Q: The target is a PepSY-like domain-containing protein from Mesonia, possibly just one domain of it: MKILKIALLFFFGSITVYAQDLKMDEVPAKVVSTFEKEFLKANDVAWEKDKNNYKVAFKRNQMDYEVWYSSTEKEVKREVELLKSQLPKAVTKTLNKKYAAYKTGDAKMIKRASKKTLYRVEIEKENLEKIITFDENGSVLGVRTNR

The starting binder is a nanobody, numbered sequentially along its chain: QVQLVESGGGLVQAGGSLRLSCAASGRTLRVFAMGWFRQAQGKEREFVATIFLDSGKTYYTNSVKGRFTISRDDATNTVYLQMNSLKPEDTAIYYCAASDDPDPDEVYRPDFYEYWGQGTQVTVSS

Predicted starting complex, target first:
């Protein structure tokens, strides 16, 4: 699944200002430098202002990344789209045991500063859709269901 | 993207009641928590109440416990704040907020919430 489903939100015609596209010179130089040192060979780089943070979306090693930096160049959060095979084995084990009837869709790793790494997995069965958040040990931290 | 639209604000006499509504739209399945903050004139935005949409667990600031009740309607992606025994100090703009974070330890902090509504005015006359 592509992280760029933001276009569907503009369909509602709301005046809600989400993220604003930024040119690179509108991003603090230390933030750009920190990004470039961390993620060598990043492709399709796009910057946005997201509230008080600078978000960069890019591809690297055939994976889709989003990384949020504070104005002081600290990494606040990153999200990485994963293939099902890239999920921790403990997460896959829980999926197979508790949600065997569901097909796995999009998956993400979410890393936040000073917090546990999370894995968000979309699963579906017929008209039912769930988004499950796991820790790295396969524990279910939250479940949302479309009814 | 998630959009939040508040309604139900207005003018009410002290001791009266109001019910605020917050309708969520867009990618609502990613939302784990929805809640309310309020901002009185000249003050900082403060936590009022939050409900977790998977567990139904609720959290309230102390000054509203026993008077306000947060609830949800999953079929309509709507969260309600029933405000009873209203006092003049409850006068504020009330904002709906939503979070995609399942961690309940952060519910009182504004930066826990990714999405915000435009706000609805509640005025309680003495």
């Amino acid at each position: 699944m592509k992280i760029l489903k933001i276009a569907l939100l503009f369909f509602f015609g709301s005046i809600t200002v989400y993220a604003q596209d930024l040119k690179m010179d509108e991003v603090p130089a230390k933030v750009v430098s920190t990004f470039e040192k961390e993620f060598l060979k990043a492709n399709d780089v796009a910057w946005e202002k997201d509230k008080n943070n600078y978000k960069v979306a890019f591809k690297r090693n055939q994976m889709d990344y989003e990384v949020w930096y504070s104005s002081t160049e600290k990494e606040v959060k990153r999200e990485v789209e994963l293939l099902k095979s890239q999920l921790p084995k403990a997460v896959t084990k829980t999926l197979n045991k508790k949600y065997a009837a569901y097909k796995t869709g999009d998956a993400k790793m979410i890393k936040r500063a000073s917090k546990k790494t999370l894995y968000r997995v979309e699963i579906e069965k017929e008209n039912l859709e769930k988004i499950i958040t796991f820790d790295e040990n396969g524990s279910v931290l939250g479940v949302r269901t479309n009814r | 993207q998630v959009q939040l639209v508040e309604s139900g604000g207005g003018l009410v006499q002290a001791g009266g009641s109001l019910r605020l509504s917050c309708a969520a739209s867009g990618r609502t399945l990613r939302v784990f928590a929805m809640g309310w903050f309020r901002q009185a004139q000249g003050k900082e935005r403060e936590f009022v109440a939050t409900i977790f949409l998977d567990s139904g667990k609720t959290y309230y600031t102390n000054s509203v416990k026993g008077r306000f009740t947060i609830s949800r309607d999953d079929a309509t992606n709507t969260v309600y704040l029933q405000m009873n025994s209203l006092k003049p100090e409850d006068t504020a703009i009330y904002y709906c907020a939503a979070s995609d974070d399942p961690d309940p330890d952060e519910v009182y902090r504004p930066d826990f919430y990714e999405y915000w509504g435009q706000g609805t005015q509640v005025t309680v006359s003495s």

Where does it sit?

A: Mainly against the target's strands. CDR1 and CDR2 meet the stretch from G142 to N146, while CDR3 reaches T133, L141 and basic residues including R112 and R120. All structures and binding changes here are computed, not measured.

Q: In CDR1, L29 lies against target E129, I131 and R144 to N146, and F32 against G142 to R144. Does L29Y+F32E reduce affinity?

A: Yes, predicted affinity falls sharply, and no reliable pose emerges. Trading a packed ring for a charge may be costly, but neither replacement is isolated.

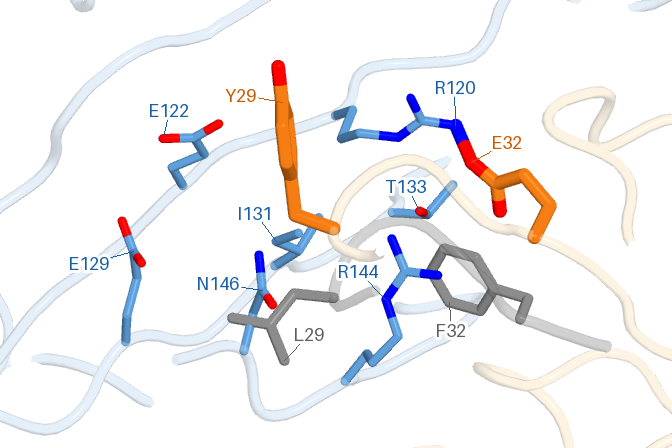
L29Y+F32E near target I131 and R144, with old side chains gray, new ones orange and target residues blue. The close-ups each come from a single predicted structure, whose polar contacts are dashed; the text follows the consensus of the predictions, so the two can differ.

Q: D54 in CDR2 hydrogen-bonds to the backbone of target V143. After D54P, does binding go down?

A: Yes, predicted binding goes far down, with no dependable pose. Proline's side chain cannot make that bond and may distort the loop.

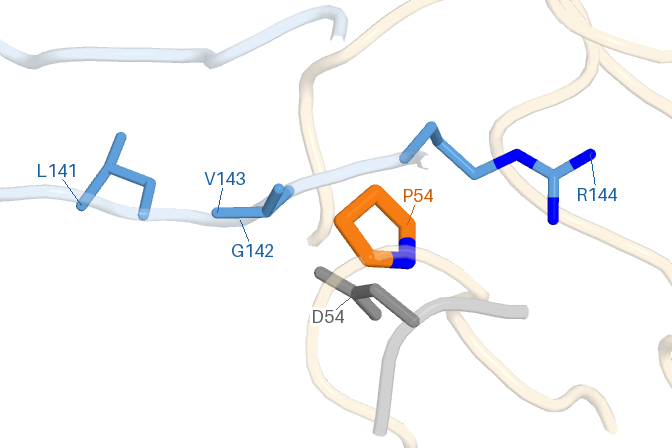
D54P beside target L141 to R144.

Q: The backbone of V31 in CDR1 hydrogen-bonds to target R144. Does V31A make the binder less effective?

A: Yes, much less effective in the model, which cannot place it confidently. Alanine could keep a backbone bond, so the contacts don't explain this.

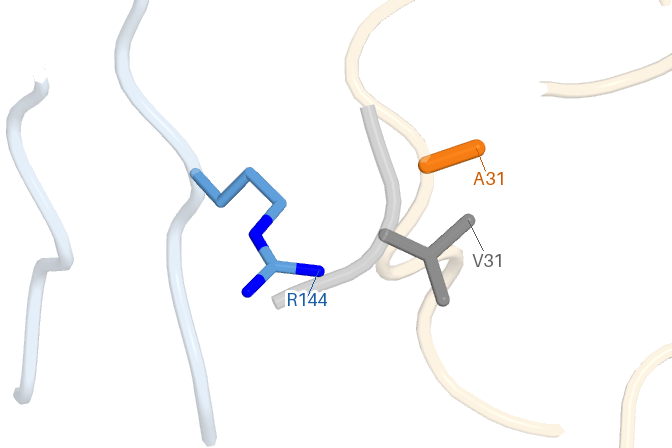
V31A beside target R144.

Q: R30 in CDR1 sits near the like charges of target K108 and R120. Does R30S improve recognition?

A: No, predicted recognition worsens and the pose becomes uncertain. Arginine apparently offers something that outweighs the repulsion, though these contacts don't show what.

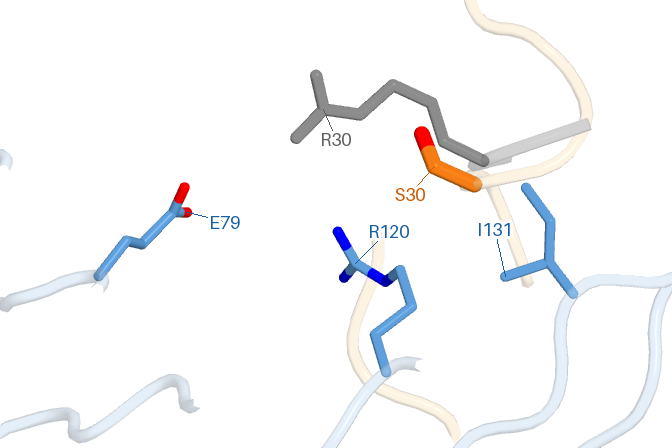
R30S with target E79, R120 and I131.

Q: Binder L29 and F32 both pack around target R144. Could L29N+F32H weaken the interaction?

A: Yes, the model expects it to weaken and finds no convincing pose. Both new side chains are more polar, which probably suits this packing less well.

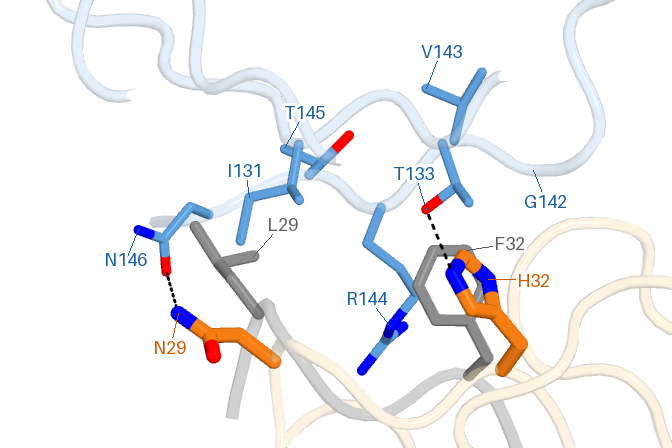
L29N+F32H with target I131 and G142 to N146.

Q: Binder D54 bonds to target V143, and Y113 in CDR3 grazes target K51. Does D54P+Y113F reduce affinity?

A: Yes, computed affinity drops steeply, without a reliable pose. D54P does that alone, so this says little about Y113F.

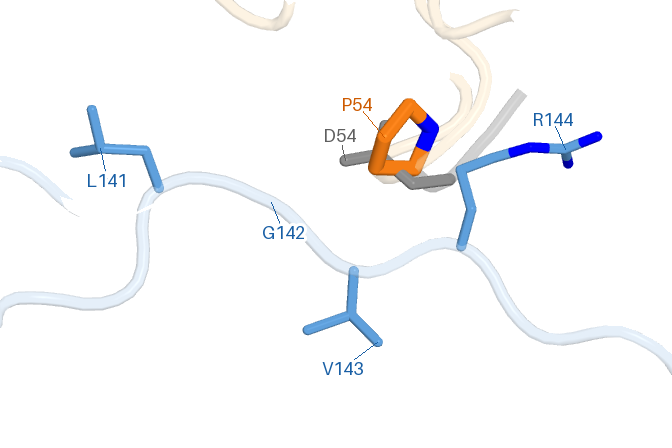
D54P near target G142 and V143.

Q: Binder F32 and D54 both meet target V143. E114 in CDR3 makes a backbone bond to target K51, near the like charge of D50. After F32E+D54E+E114D, does binding go down?

A: Yes, far down in the prediction, and the pose is unresolved. Both mutants carrying F32E fare badly, which casts suspicion on it without isolating it.

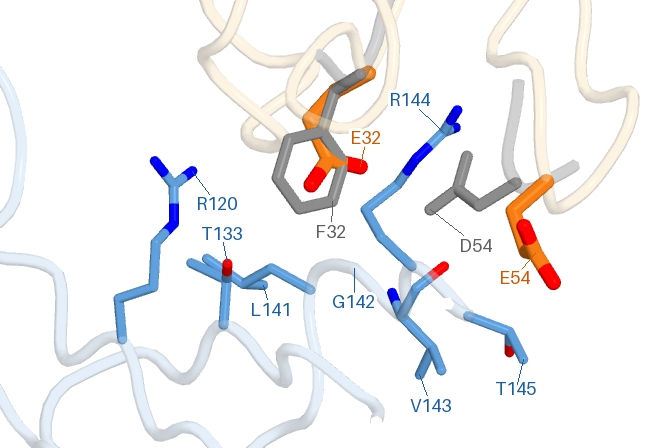
F32E+D54E with target R120 and L141 to T145.

Q: Binder L29 and L53, the latter in CDR2, pack against target R144, and P102 in CDR3 against T133 and L141. Does L29R+L53K+P102G make the binder less effective?

A: Yes, it is predicted to be far less effective, with no trustworthy pose. New positive charges may repel target R144, and glycine may loosen CDR3.

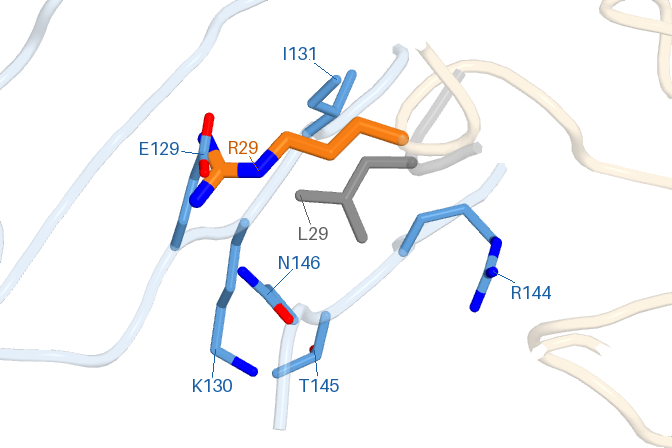
L29R, laid onto the earlier pose, with target E129, I131 and R144.

Q: Binder F32 rests on target G142 to R144. Does F32Y improve recognition?

A: No, predicted recognition is about the same, so the starting design stays the running best. Tyrosine keeps the packing and hydrogen-bonds to target T133 and the backbones of I131 and G142, while binder L29 loses target E129. The new bonds may only repay the cost of taking a hydroxyl out of water.

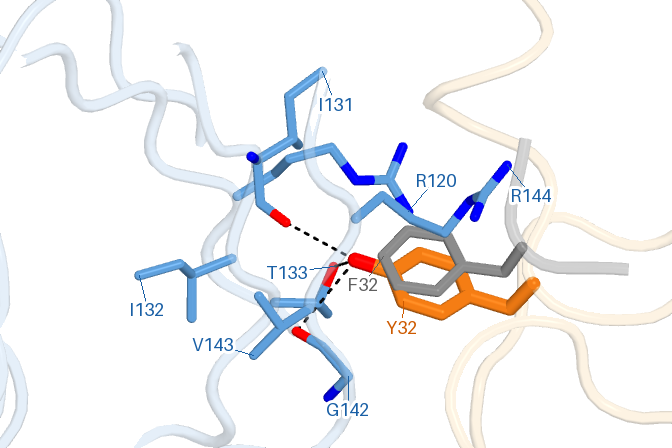
F32Y with target I131, T133 and G142 to R144.

Q: Binder P102 sits against target T133 and L141. Could P102L weaken the interaction?

A: Unlikely; the model strengthens it greatly, and this mutant becomes the running best. Leucine packs on the same residues. Binder T28 gains a backbone bond to target R144, and F32 now reaches target R120. Binder R30 moves clear of R120's charge, though D100 nears the like charge of target E79. A larger hydrophobic side chain on a freer backbone may let the loops settle better.

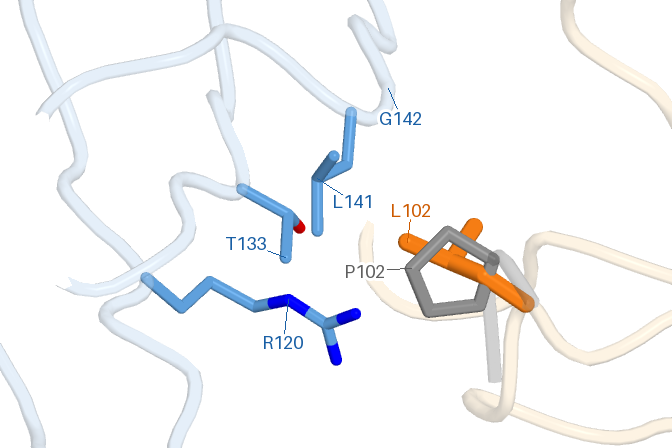
P102L with target R120, T133 and L141.

Q: In CDR2, F52 has no steady contact and L53 packs against target R144. D101 in CDR3 forms salt bridges with target R112 and K115. Does F52R+L53F+D101Y reduce affinity?

A: No, predicted affinity rises greatly, and all three enter the running best. The pose shifts: binder R52 brushes target L141, F53 rests on R144, and Y101 packs against I110 and L118. Binder R30 gains a salt bridge to target D106 and L29 a backbone bond to R144, while D54 loses its bond to V143. Covering hydrophobic surface with tyrosine plausibly helps, but the credit cannot be divided.

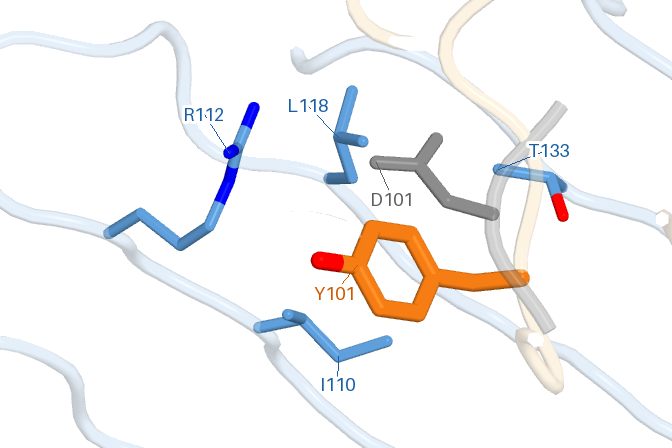
D101Y with target I110, R112 and L118, the old binder laid onto the new pose.

Q: T28 in CDR1 makes a backbone bond to target R144. In CDR3, D100 holds target R120 by salt bridge and backbone bond, and P104 skims L141. After T28H+D100S+P104V, does binding go down?

A: Yes, modelled binding goes far down, in a different pose. Binder H28 and S100 have no steady partners, and V104 only grazes target R147. Losing the hold on R120 is one plausible cause.

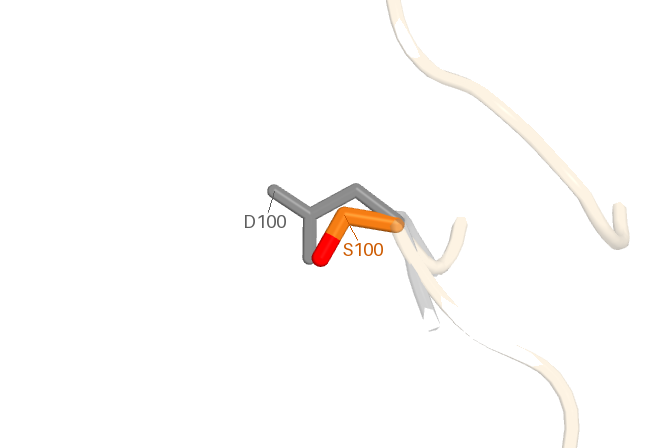
D100S, with the old binder laid onto the new pose and no target residue close enough to draw.

Q: Binder R30 now forms salt bridges with target D106 and E122 and packs against R120 and I131. Does R30Y make the binder less effective?

A: Yes, less effective by prediction. Tyrosine keeps the packing but not the salt bridges. The pose shifts, giving CDR3 new contacts while binder L29 and F32 lose some. With serine also unfavorable, arginine's reach and charge probably matter here.

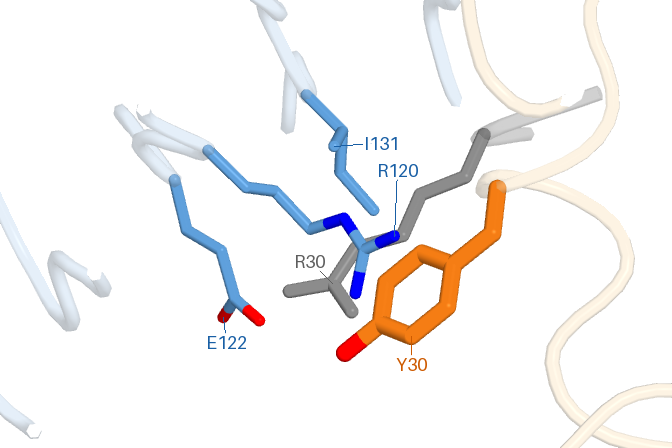
R30Y with target R120, E122 and I131, the old binder laid onto the new pose.

Q: D103 in CDR3 forms salt bridges with target R112 and K116 and lies against L118. Does D103Y improve recognition?

A: No, predicted recognition is far worse, and no firm pose appears. This basic patch probably prefers an acid to a bulky neutral ring.

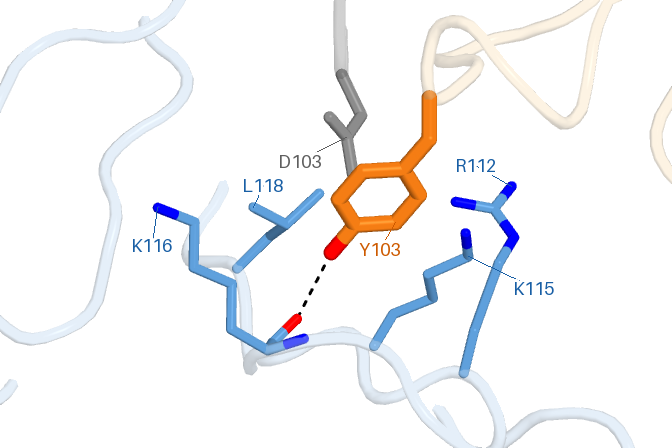
D103Y with target R112, K115, K116 and L118.

Q: Binder T28 bonds to target R144 through its backbone, and D103 pairs with that basic patch. Could T28K+D103S weaken the interaction?

A: Yes, the model weakens it severely and leaves the pose uncertain. A small residue at binder 103 fares badly too, suggesting that charge matters, although T28K may contribute.

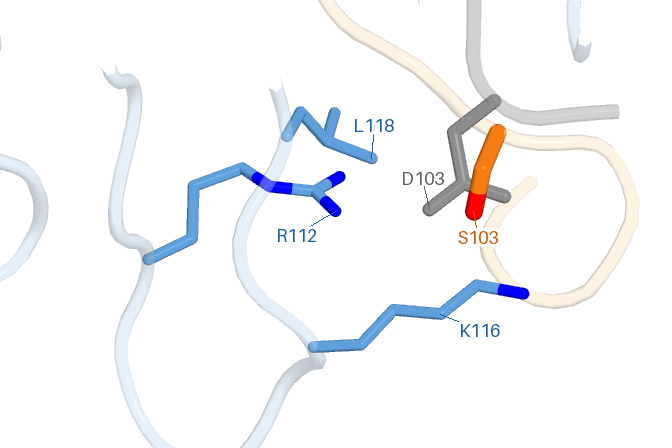
D103S with target R112, K116 and L118.

Q: In CDR3, D111 forms a salt bridge with target R112, and E114 now sits near target E66 and E79. Does D111M+E114K reduce affinity?

A: No, predicted affinity increases, and both join the running best. Binder M111 packs against target V76 and K77 and makes a backbone bond to K77. Binder K114 forms salt bridges with target E66 and E79, despite nearby K108. Binder D100 gains a bridge to target K108, while E106 loses one to R112. Turning repulsion into attraction likely helps, as may the methionine's packing.

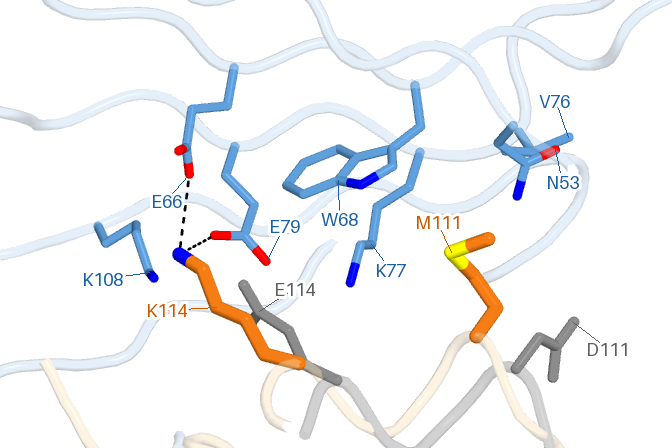
D111M+E114K with target E66, V76, K77 and E79.

Q: Binder L29 packs around target I131 and R144, R30 pairs with target D106 and E122, and D54 only skims L141 to R144. After L29Q+R30H+D54M, does binding go down?

A: Yes, computed binding goes far down, with no dependable pose. Losing arginine's salt bridges and leucine's hydrophobic packing could each contribute.

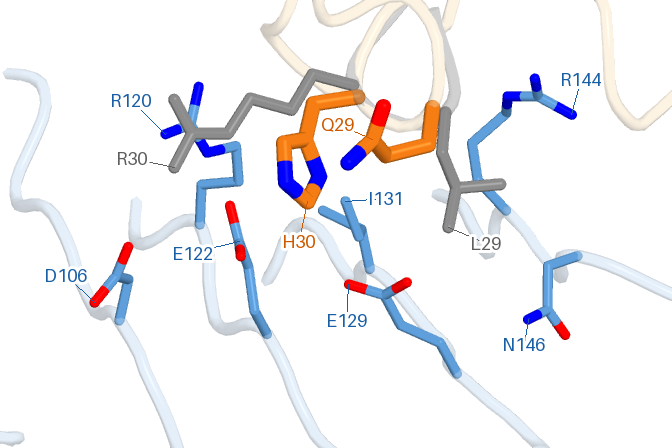
L29Q+R30H, laid onto the earlier pose, with target D106, E122, I131 and R144.

Q: Binder F32 now packs against target R120, I131, I132 and G142 to R144. Binder D100 pairs with target K108 and R120, and Y101 covers I110 and L118. Does F32H+D100N+Y101M make the binder less effective?

A: Yes, far less effective in the prediction, and it cannot be placed reliably. Packing and charge pairing probably both suffer, in unknown shares.

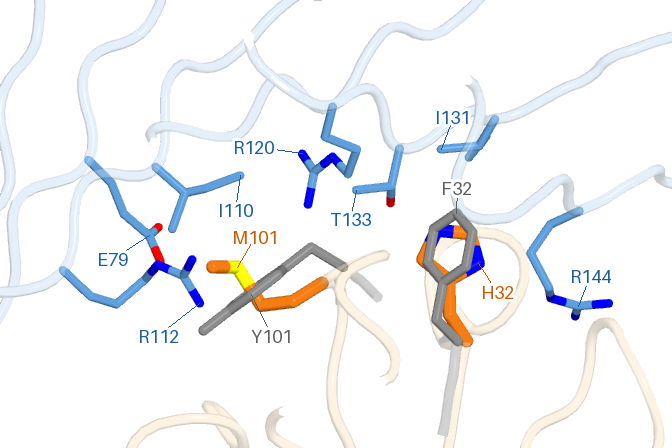
F32H+Y101M, laid onto the earlier pose, with target I110, R120, I131 and R144.

Q: Which design is best overall?

A: The one carrying F52R+L53F+D101Y+P102L+D111M+E114K, predicted to bind far better than the start, with a confidently modelled interface: QVQLVESGGGLVQAGGSLRLSCAASGRTLRVFAMGWFRQAQGKEREFVATIRFDSGKTYYTNSVKGRFTISRDDATNTVYLQMNSLKPEDTAIYYCAASDYLDPDEVYRPMFYKYWGQGTQVTVSS

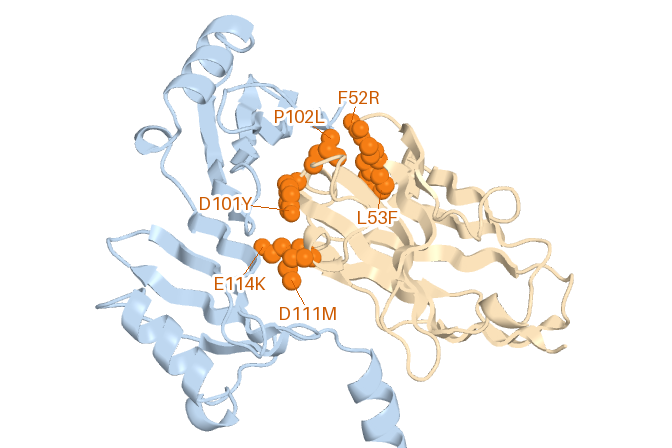
The whole final complex, target pale blue and binder pale orange, with side chains that differ from the start as orange spheres.

Q: What does this target want from a binder?

A: The predictions favor a CDR1 whose backbone bonds to target R144, with leucine at 29, valine at 31 and phenylalanine or tyrosine at 32. Binder R30 supplies a long positive side chain for target D106 and E122, and F53 in CDR2 also packs on R144.

In CDR3, they favor acids at 100 and 103, facing target K108, R120 and R112. Between those, tyrosine at 101 covers target I110 and L118, and leucine at 102, beside T133, gives the clearest gain from a single replacement. Methionine at 111 against target V76 and K77 and lysine at 114 facing E66 and E79 are favored as a pair.

The predictions argue against proline at binder 54, alanine at 31, and giving up R30 or D103. Polar replacements for binder L29, glutamate or histidine at 32, and removing the charge at 100 also look unfavorable, though they appear only in combinations.